# Stepwise changes to a minibinder against thioredoxin

The target is thioredoxin from the Terrabacteria group.

Target sequence: MSKLDITSFEDFKEKIAGNETVLVDFYAVWCGPCKMTAPIIEEIAAEAQDFKVYKVDVDNVPDAAVAYGVSSIPTIISFKGGKEHARHIGYGDKNTLLALLK

Starting binder sequence: DEALIREILARGGGDDFRYVVQKFEGYRSVVRSVRRSEDDPSLYRVIQVVEFDDGDEEIFVVELTRSELARLLRAN

A model of the two together, with the target as the first chain:
């Protein structure tokens, strides 16, 4: 479990609310492509200055996945002003995921 | 999906077993082996492969609970 993990739907709602940009990786432990994405998400998080990065295990926080219609993993969603801004479904490299912030 | 898991276990140790879990632009996720773990019979040893269109592969060997295996198999 990464320190980026959100562990409740209430905390998820709080973390995405507000004016800052938030990037969220929706994943599960059984998902191979998610394992390829994980180190990229950690690298982005380590370099983040003007945005926040979190992860949601869809088996632990299913309500977050349902709320945003996440039916395939990995799915990476950016939020701006508390609203979904963009999403990428499936594995994506660093440049692809950073583009979600634009 | 008890029936799907039972069928997968009956076939999942074979050399030609291949179960496509997800298909995306540029790659697919495939289960190539499912067996009971020799170290912990309550777990399943699963070989999952990400197959890229260019022929490259990434191989993941994981041990999953029955419920995690069911979720993996239902992902497609």
């Amino acid at each position: 479990m990464s320190k980026l993990d959100i562990t409740s739907f209430e905390d998820f709602k709080e973390k995405i609310a507000g004016n800052e940009t938030v990037l969220v990786d929706f994943y599960a432990v059984w998902c191979g492509p998610c394992k390829m994405t994980a180190p990229i998400i950690e690298e982005i998080a380590a370099e983040a200055q003007d945005f926040k990065v979190y992860k949601v295990d869809v088996d632990n926080v299913p309500d977050a996945a349902v709320a945003y219609g996440v039916s395939s993993i990995p799915t990476i969603i950016s939020f701006k002003g508390g609203k979904e801004h963009a999403r990428h479904i499936g594995y994506g490299d660093k440049n692809t995921l950073l583009a979600l912030l634009k | 999906d008890e029936a799907l898991i039972r069928e997968i276990l009956a076939r999942g140790g074979g050399d030609d077993f291949r179960y496509v879990v997800q298909k995306f632009e540029g790659y697919r996720s495939v289960v190539r082996s499912v067996r009971r773990s020799e170290d912990d019979p309550s777990l399943y040893r699963v070989i999952q492969v990400v197959e890229f269109d260019d022929g490259d592969e990434e191989i993941f060997v994981v041990e999953l609970t029955r419920s995690e295996l069911a979720r993996l198999l239902r992902a497609n």

All structures are predicted, and every binding outcome rests on a score computed from them rather than on measurement.

## Step 1. Phe52 to Met

Changing binder Phe52 to Met, in the third strand, gives a better predicted binder. The ring lay against target Met36; methionine keeps that contact and also reaches target Tyr91, while binder Val50 gains a contact with target Gly32. A flexible hydrophobic chain probably fits this surface more closely than a rigid ring. This variant becomes the incumbent, the best design so far.

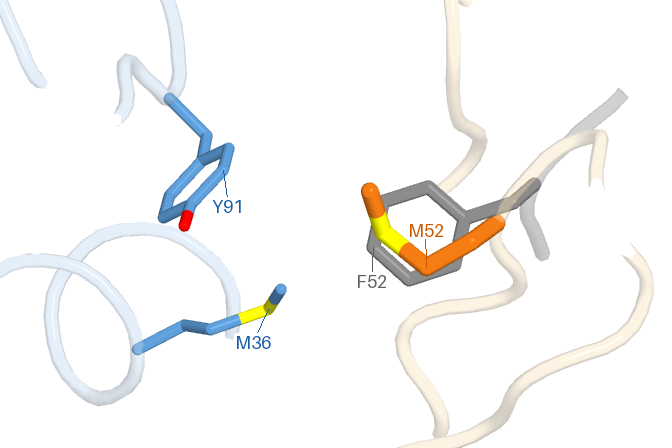
Phe52 to Met beside target Met36 and Tyr91, with the old side chain gray, the new one orange and target residues blue. Each close-up shows one of several predicted models, with close polar atoms joined by dashes; some don't hold up in repeat predictions, and the text doesn't count them.

## Step 2. Phe60 to Tyr and Arg71 to Trp

Together, Phe60 to Tyr and Arg71 to Trp are predicted to be severely damaging, and no reliable complex emerges. In the incumbent, Phe60 on the fourth strand covers target Gly32, Lys35 and Met36, while Arg71 in the second helix lies against target Trp30 and forms a salt bridge with target Asp59. Tryptophan cannot supply that charge, and tyrosine may bury a hydroxyl. Either could be responsible, and neither is kept.

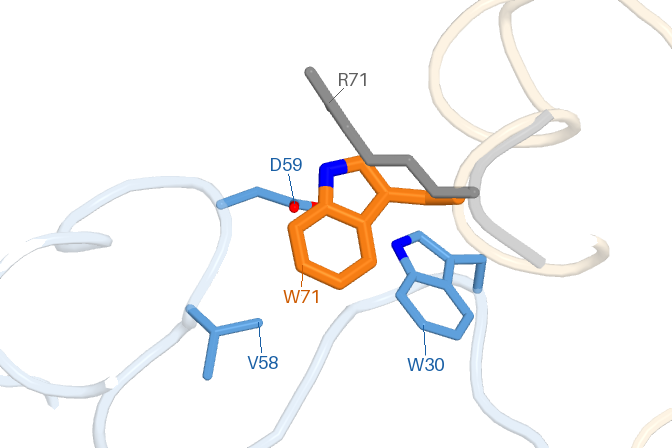
Arg71 to Trp near target Trp30, Val58 and Asp59, with the variant laid onto the incumbent's pose.

## Step 3. Ser29 to Ala

Ser29 to Ala, in the binder's second strand, is superior by the score and is carried forward. Both residues touch target Pro33, so the contact partner is unchanged. A plain methyl group plausibly suits the nonpolar proline ring better than a hydroxyl, which is costly to bury without a hydrogen-bond partner.

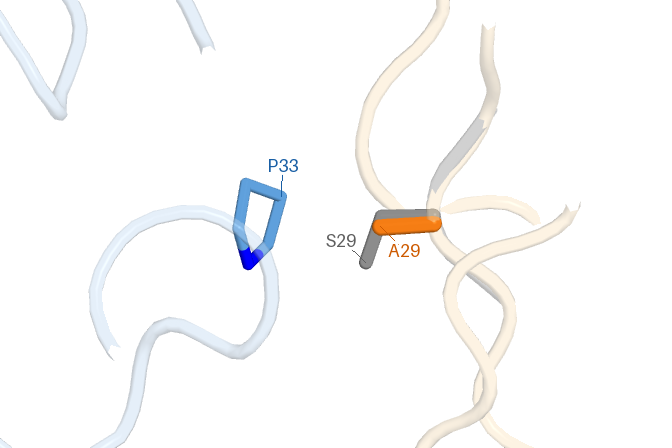
Ser29 to Ala next to target Pro33.

## Step 4. Gly14 to Phe

Gly14 to Phe is predicted to be tolerated, scoring about the same as the incumbent. This binder loop position makes no consistent contact with the target as either residue, so the added ring appears to have nothing to engage. Gly14 stays.

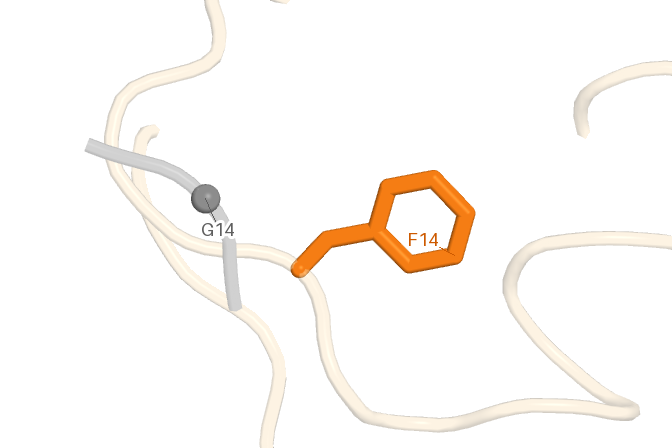
Gly14 to Phe, with the old binder laid onto the new pose and no target residue close enough to draw.

## Step 5. Ile59 to Val

With binder Ile59 changed to Val, predicted binding is essentially unchanged. Although this position is in the fourth strand, between the interface residues Glu58 and Phe60, neither side chain steadily touches the target. Neighbors along a strand usually point to opposite faces, which may explain the indifference. The incumbent stands.

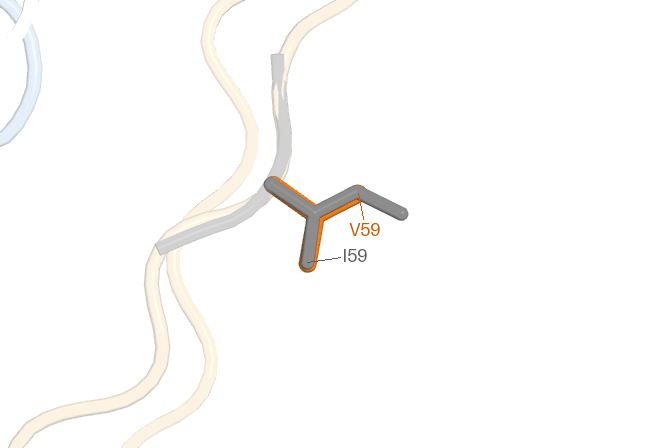
Ile59 to Val, with no target residue near enough to be shown.

## Step 6. Tyr27 to Met and Val50 to Arg

The variant carrying Tyr27 to Met and Val50 to Arg is a far poorer predicted binder, with no dependable placement on the target. Tyr27, in the second strand, contacts target Pro33 and Tyr91 and hydrogen-bonds to the latter's backbone; methionine has no hydroxyl for that bond. Val50, in the third strand, sits against target Gly32, Pro33 and Met36, a nonpolar patch likely to resist a long, charged arginine. The two effects cannot be separated, and both changes are dropped.

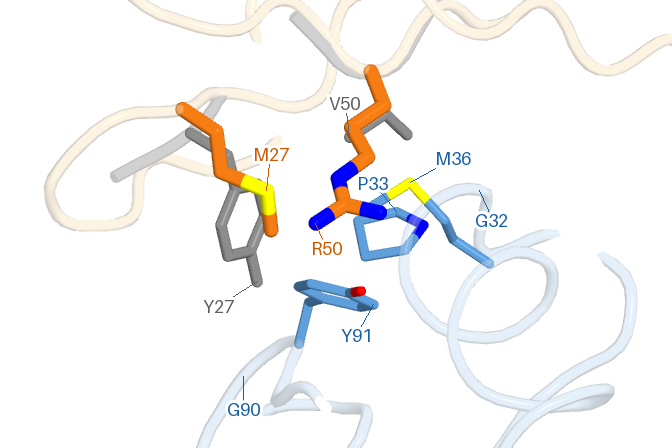
Val50 to Arg and Tyr27 to Met near target Gly32, Pro33, Met36, Gly90 and Tyr91, with the variant laid onto the incumbent's pose.

## Step 7. Phe24 to Leu and Ala70 to Ile

The combination of Phe24 to Leu and Ala70 to Ile is predicted to be advantageous, and both enter the incumbent. In the first strand, Phe24 touched target Ile89 and Gly90, whereas leucine touches only Ile89. Position 70, in the second helix, has no steady target contact before or after. The contacts do not explain the gain, and neither change can be credited alone.

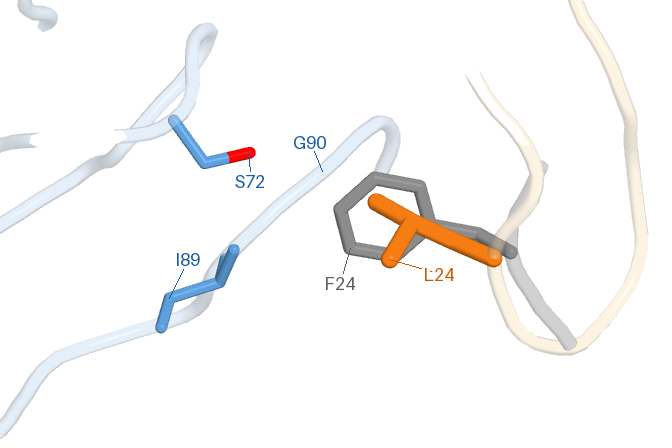
Phe24 to Leu near target Ser72, Ile89 and Gly90.

## Step 8. Ala29 to Phe

Ala29 to Phe is expected to hurt greatly. The ring extends this position's contacts from target Pro33 to Cys31 and Gly32, but binder Leu24 loses target Ile89, Val50 loses Gly32, and Met52 loses Met36. The extra bulk seems to wedge the surfaces apart, costing more than it adds. Ala29 is retained.

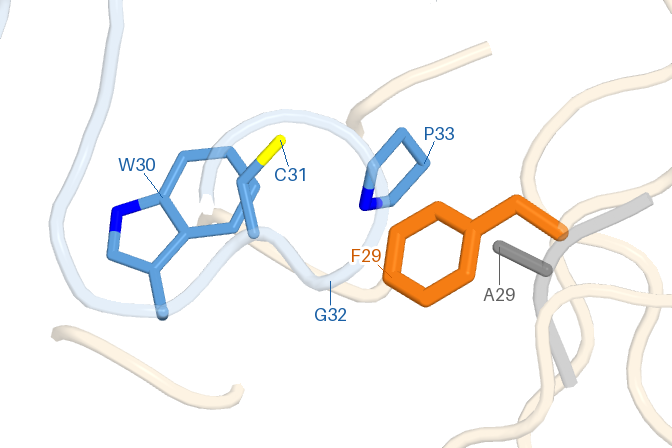
Ala29 to Phe beside target Trp30, Cys31, Gly32 and Pro33.

## Step 9. Leu72 to Ile

Binder Leu72 to Ile, in the second helix, is far inferior by the score and is discarded. Both isomers rest against target Trp30, so the contacts leave the loss unexplained. Isoleucine branches closer to the backbone, which might disturb the helix or its fit around the tryptophan.

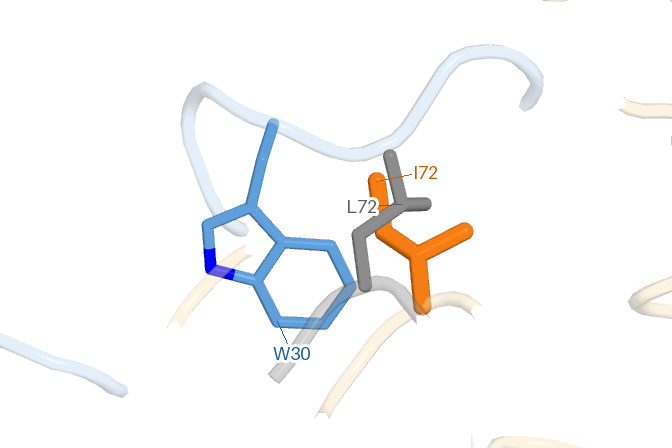
Leu72 to Ile against target Trp30.

## Step 10. Gln22 to Leu

After Gln22 is changed to Leu, the design is predicted to bind much worse. This first-strand glutamine hydrogen-bonds to the backbone of target Ile73. Leucine cannot do so and only grazes target Pro33, Ser72 and Ile73, while binder Leu24 loses target Ile89. The target's backbone is probably left without a polar partner. Gln22 remains.

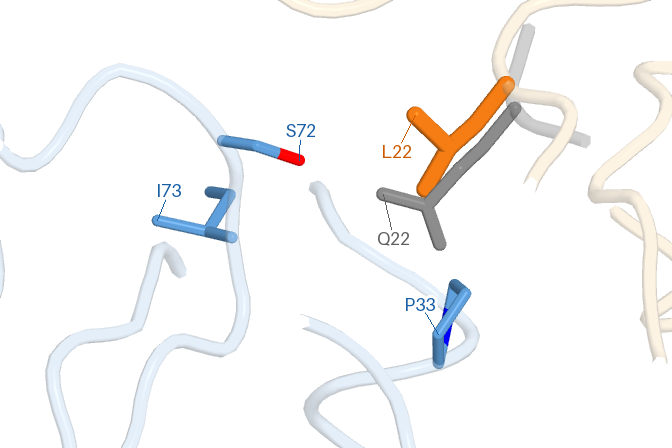
Gln22 to Leu near target Pro33, Ser72 and Ile73.

## Step 11. Gln22 to Asn and Leu64 to Phe

Gln22 to Asn with Leu64 to Phe yields a much poorer predicted binder, which is not kept. The shorter amide loses the bond to target Ile73 and makes no steady contact. In the fourth strand, Phe64 keeps leucine's contact with target Trp30 and adds Lys35.

The pose also shifts. Binder Val21 and Lys23 meet target Trp30, Leu24 moves from target Ile89 to Ser71, and Tyr27 loses both its packing and its hydrogen bond with target Tyr91. The shortened amide, the larger ring or both could drive this movement.

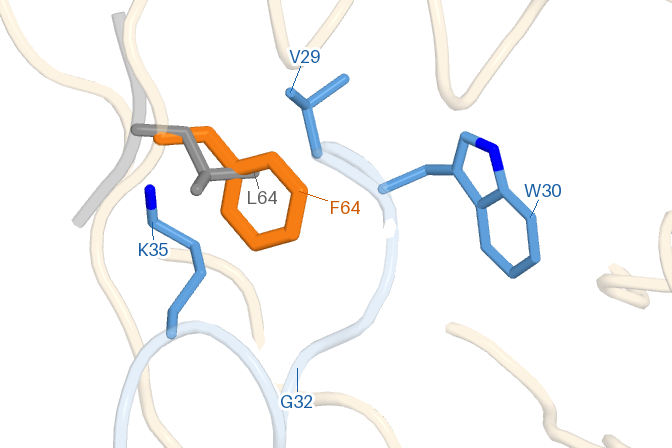
Leu64 to Phe near target Val29, Trp30, Gly32 and Lys35, with the old binder laid onto the new pose.

## Step 12. Met52 to Ser

Met52 to Ser is inferior by the score. Methionine spans target Met36 and Tyr91, while serine holds neither. As in step 1, the result suggests that this position benefits from a hydrophobic side chain able to reach both. The incumbent keeps Met52.

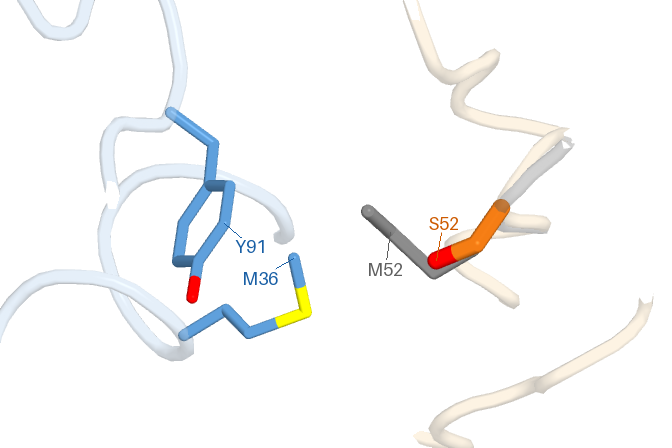
Met52 to Ser near target Met36 and Tyr91.

## Step 13. Leu24 to Phe and Ala29 to Ser

Restoring two starting residues, Leu24 to Phe and Ala29 to Ser, is predicted to be strongly damaging. Phe24 adds target Gly90 to its Ile89 contact and Ser29 still touches target Pro33, but binder Met52 loses target Met36. Step 3 suggests that serine accounts for some of the loss; the share due to phenylalanine is unknown. Neither reversal is adopted.

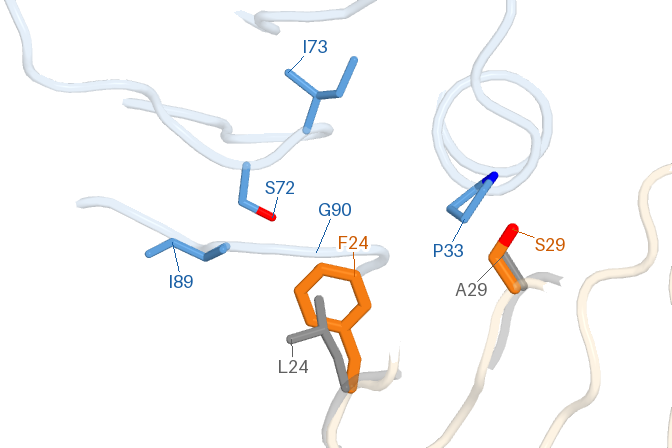
Leu24 to Phe and Ala29 to Ser near target Pro33, Ser72, Ile73, Ile89 and Gly90.

## Step 14. Tyr27 to Val and Leu64 to Met

Pairing Tyr27 to Val with Leu64 to Met is expected to hurt badly. Tyrosine covers target Pro33, Gly90 and Tyr91 and bonds to the Tyr91 backbone, whereas valine only brushes Tyr91. Met64, like leucine, rests on target Trp30. Elsewhere, binder Leu24 trades target Ile89 for Pro33, and Met52 loses target Tyr91. The missing tyrosine is the likelier cause, although it is not isolated here. The incumbent is unchanged.

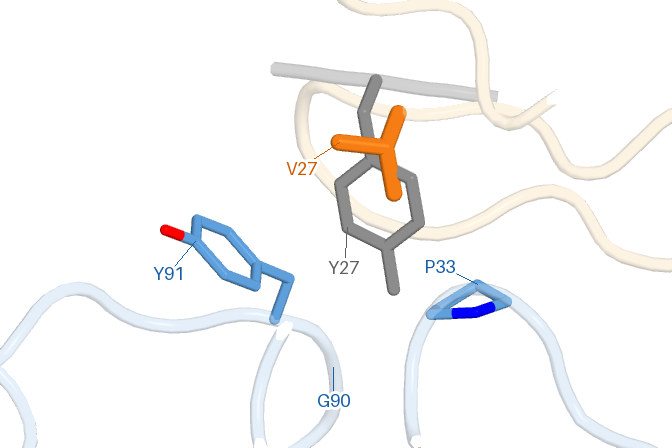
Tyr27 to Val near target Pro33, Gly90 and Tyr91.

## Step 15. Gln22 to Met

The Gln22 to Met variant is predicted to bind worse and is set aside. Methionine settles against target Trp30, Cys31 and Pro33 but gives up the hydrogen bond to the target Ile73 backbone. Its fuller packing may explain why it suffers less than leucine, yet apparently does not replace the polar contact.

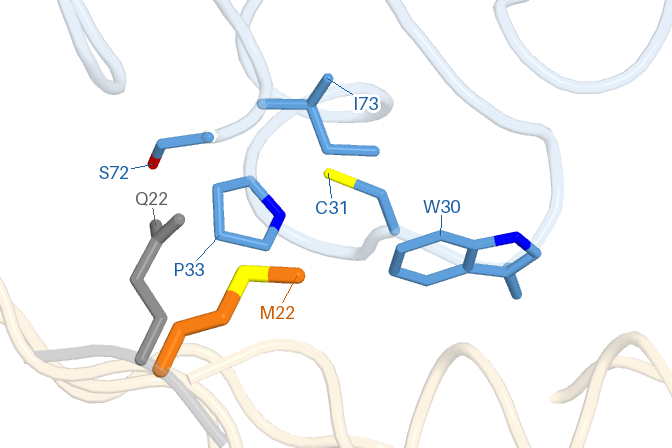
Gln22 to Met among target Trp30, Cys31, Pro33, Ser72 and Ile73.

## Step 16. Ala29 to Lys

Ala29 to Lys makes a far poorer predicted binder, and no trustworthy pose is found. Alanine sits directly against target Pro33, where a long, charged chain probably lacks both room and access to water. This agrees with the crowding inferred for phenylalanine, and alanine stays.

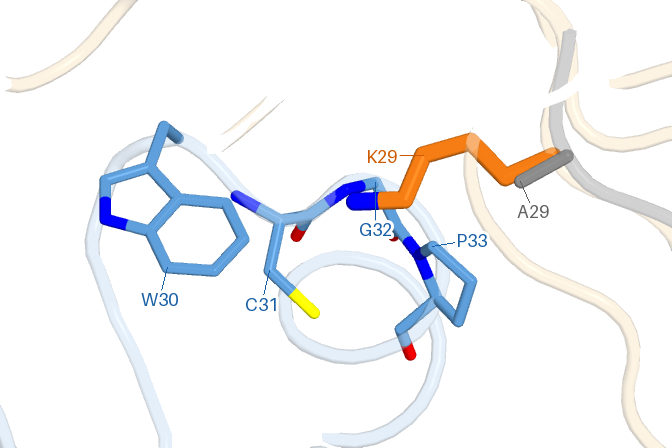
Ala29 to Lys near target Trp30, Cys31, Gly32 and Pro33, with the variant laid onto the incumbent's pose.

## Step 17. Tyr27 to Glu

Tyr27 to Glu is predicted to be highly damaging, leaving the complex without a credible arrangement. Glutamate lacks both the ring that covers target Pro33, Gly90 and Tyr91 and the hydroxyl available to the Tyr91 backbone. It would also bring a charge to a largely nonpolar surface. This single change supports the importance of Tyr27, which is retained.

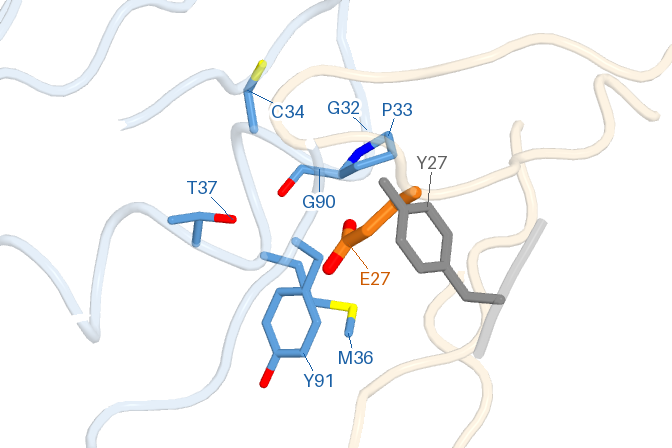
Tyr27 to Glu near target Pro33, Met36, Gly90 and Tyr91, with the variant laid onto the incumbent's pose.

## Step 18. Gln22 to Glu

By the score, Gln22 to Glu is inferior to the incumbent and does not replace it. Glutamate hydrogen-bonds to target Ser72 instead of the Ile73 backbone. It matches glutamine in length but lacks the amide's donor group, which suggests that the backbone bond needs a donor as well as sufficient reach.

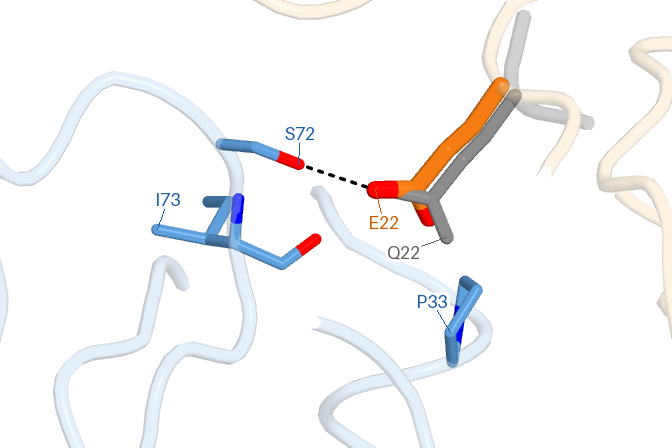
Gln22 to Glu near target Pro33, Ser72 and Ile73.

## Step 19. Ala29 to Gly and Glu68 to Met

With Ala29 to Gly and Glu68 to Met, the design is predicted to bind far worse, and neither change is kept. Glycine loses the contact with target Pro33. In the second helix, Met68 keeps glutamate's contact with target Trp30 and adds target Val29. Removing the methyl at binder position 29 may leave a gap and loosen the strand, but a cost from Met68 cannot be excluded.

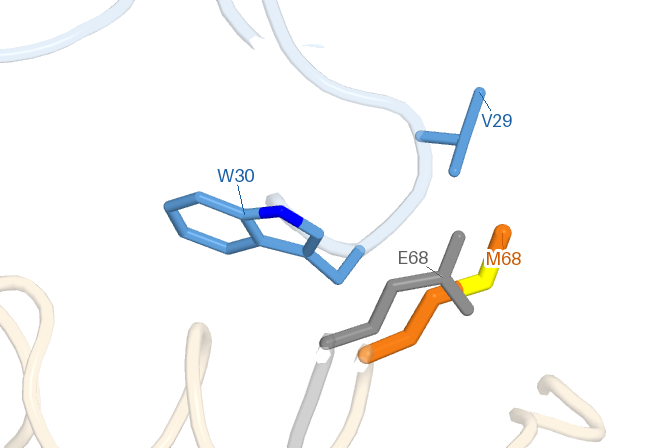
Glu68 to Met beside target Val29 and Trp30.

## Final design and interface preferences

The best design is the incumbent from step 7, carrying Phe24 to Leu, Ser29 to Ala, Phe52 to Met and Ala70 to Ile. It is a far better predicted binder than the start, and its interface is modelled with confidence.

Final binder sequence: DEALIREILARGGGDDFRYVVQKLEGYRAVVRSVRRSEDDPSLYRVIQVVEMDDGDEEIFVVELTRSELIRLLRAN

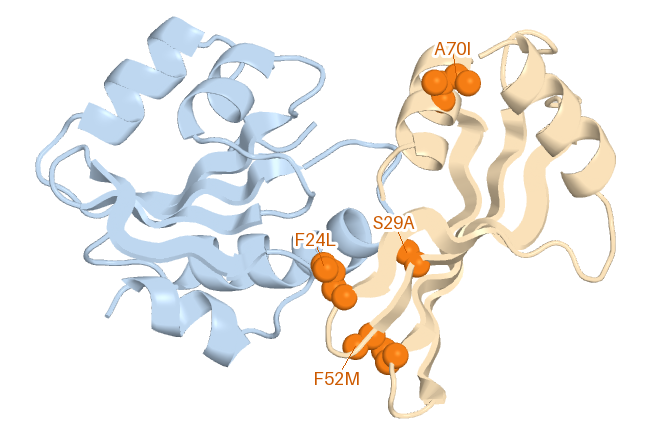
The whole final complex, with the target pale blue, the binder pale orange and side chains that differ from the start as orange spheres.

The predictions favor a close, mostly nonpolar fit around target Trp30, Gly32, Pro33 and Met36. Binder position 29 does best with alanine against Pro33, and position 52 with a flexible hydrophobic chain reaching Met36 and Tyr91. Binder Val50, Glu58, Phe60 and Val62 cover the target's helical surface from Gly32 to Met36, and Leu24 meets target Ile89. Binder Leu64, Glu68, Arg71, Leu72 and Ala75 surround target Trp30, with leucine strongly preferred to isoleucine at position 72.

They also favor specific polar partners for the target's backbone: a long donor amide at binder position 22 for Ile73, and tyrosine at position 27 for Tyr91. Binder Gln48 bonds to the backbone of target Trp30 and Gly32, and Arg71 pairs with target Asp59, although neither is tested alone.

The predictions disfavor bulk or charge at binder position 29, a small polar residue at 52, and any of the tested replacements for Gln22 or Tyr27. Changes away from the interface, at positions 14 and 59, make little computed difference, and extra contacts are not expected to help when they displace the existing fit.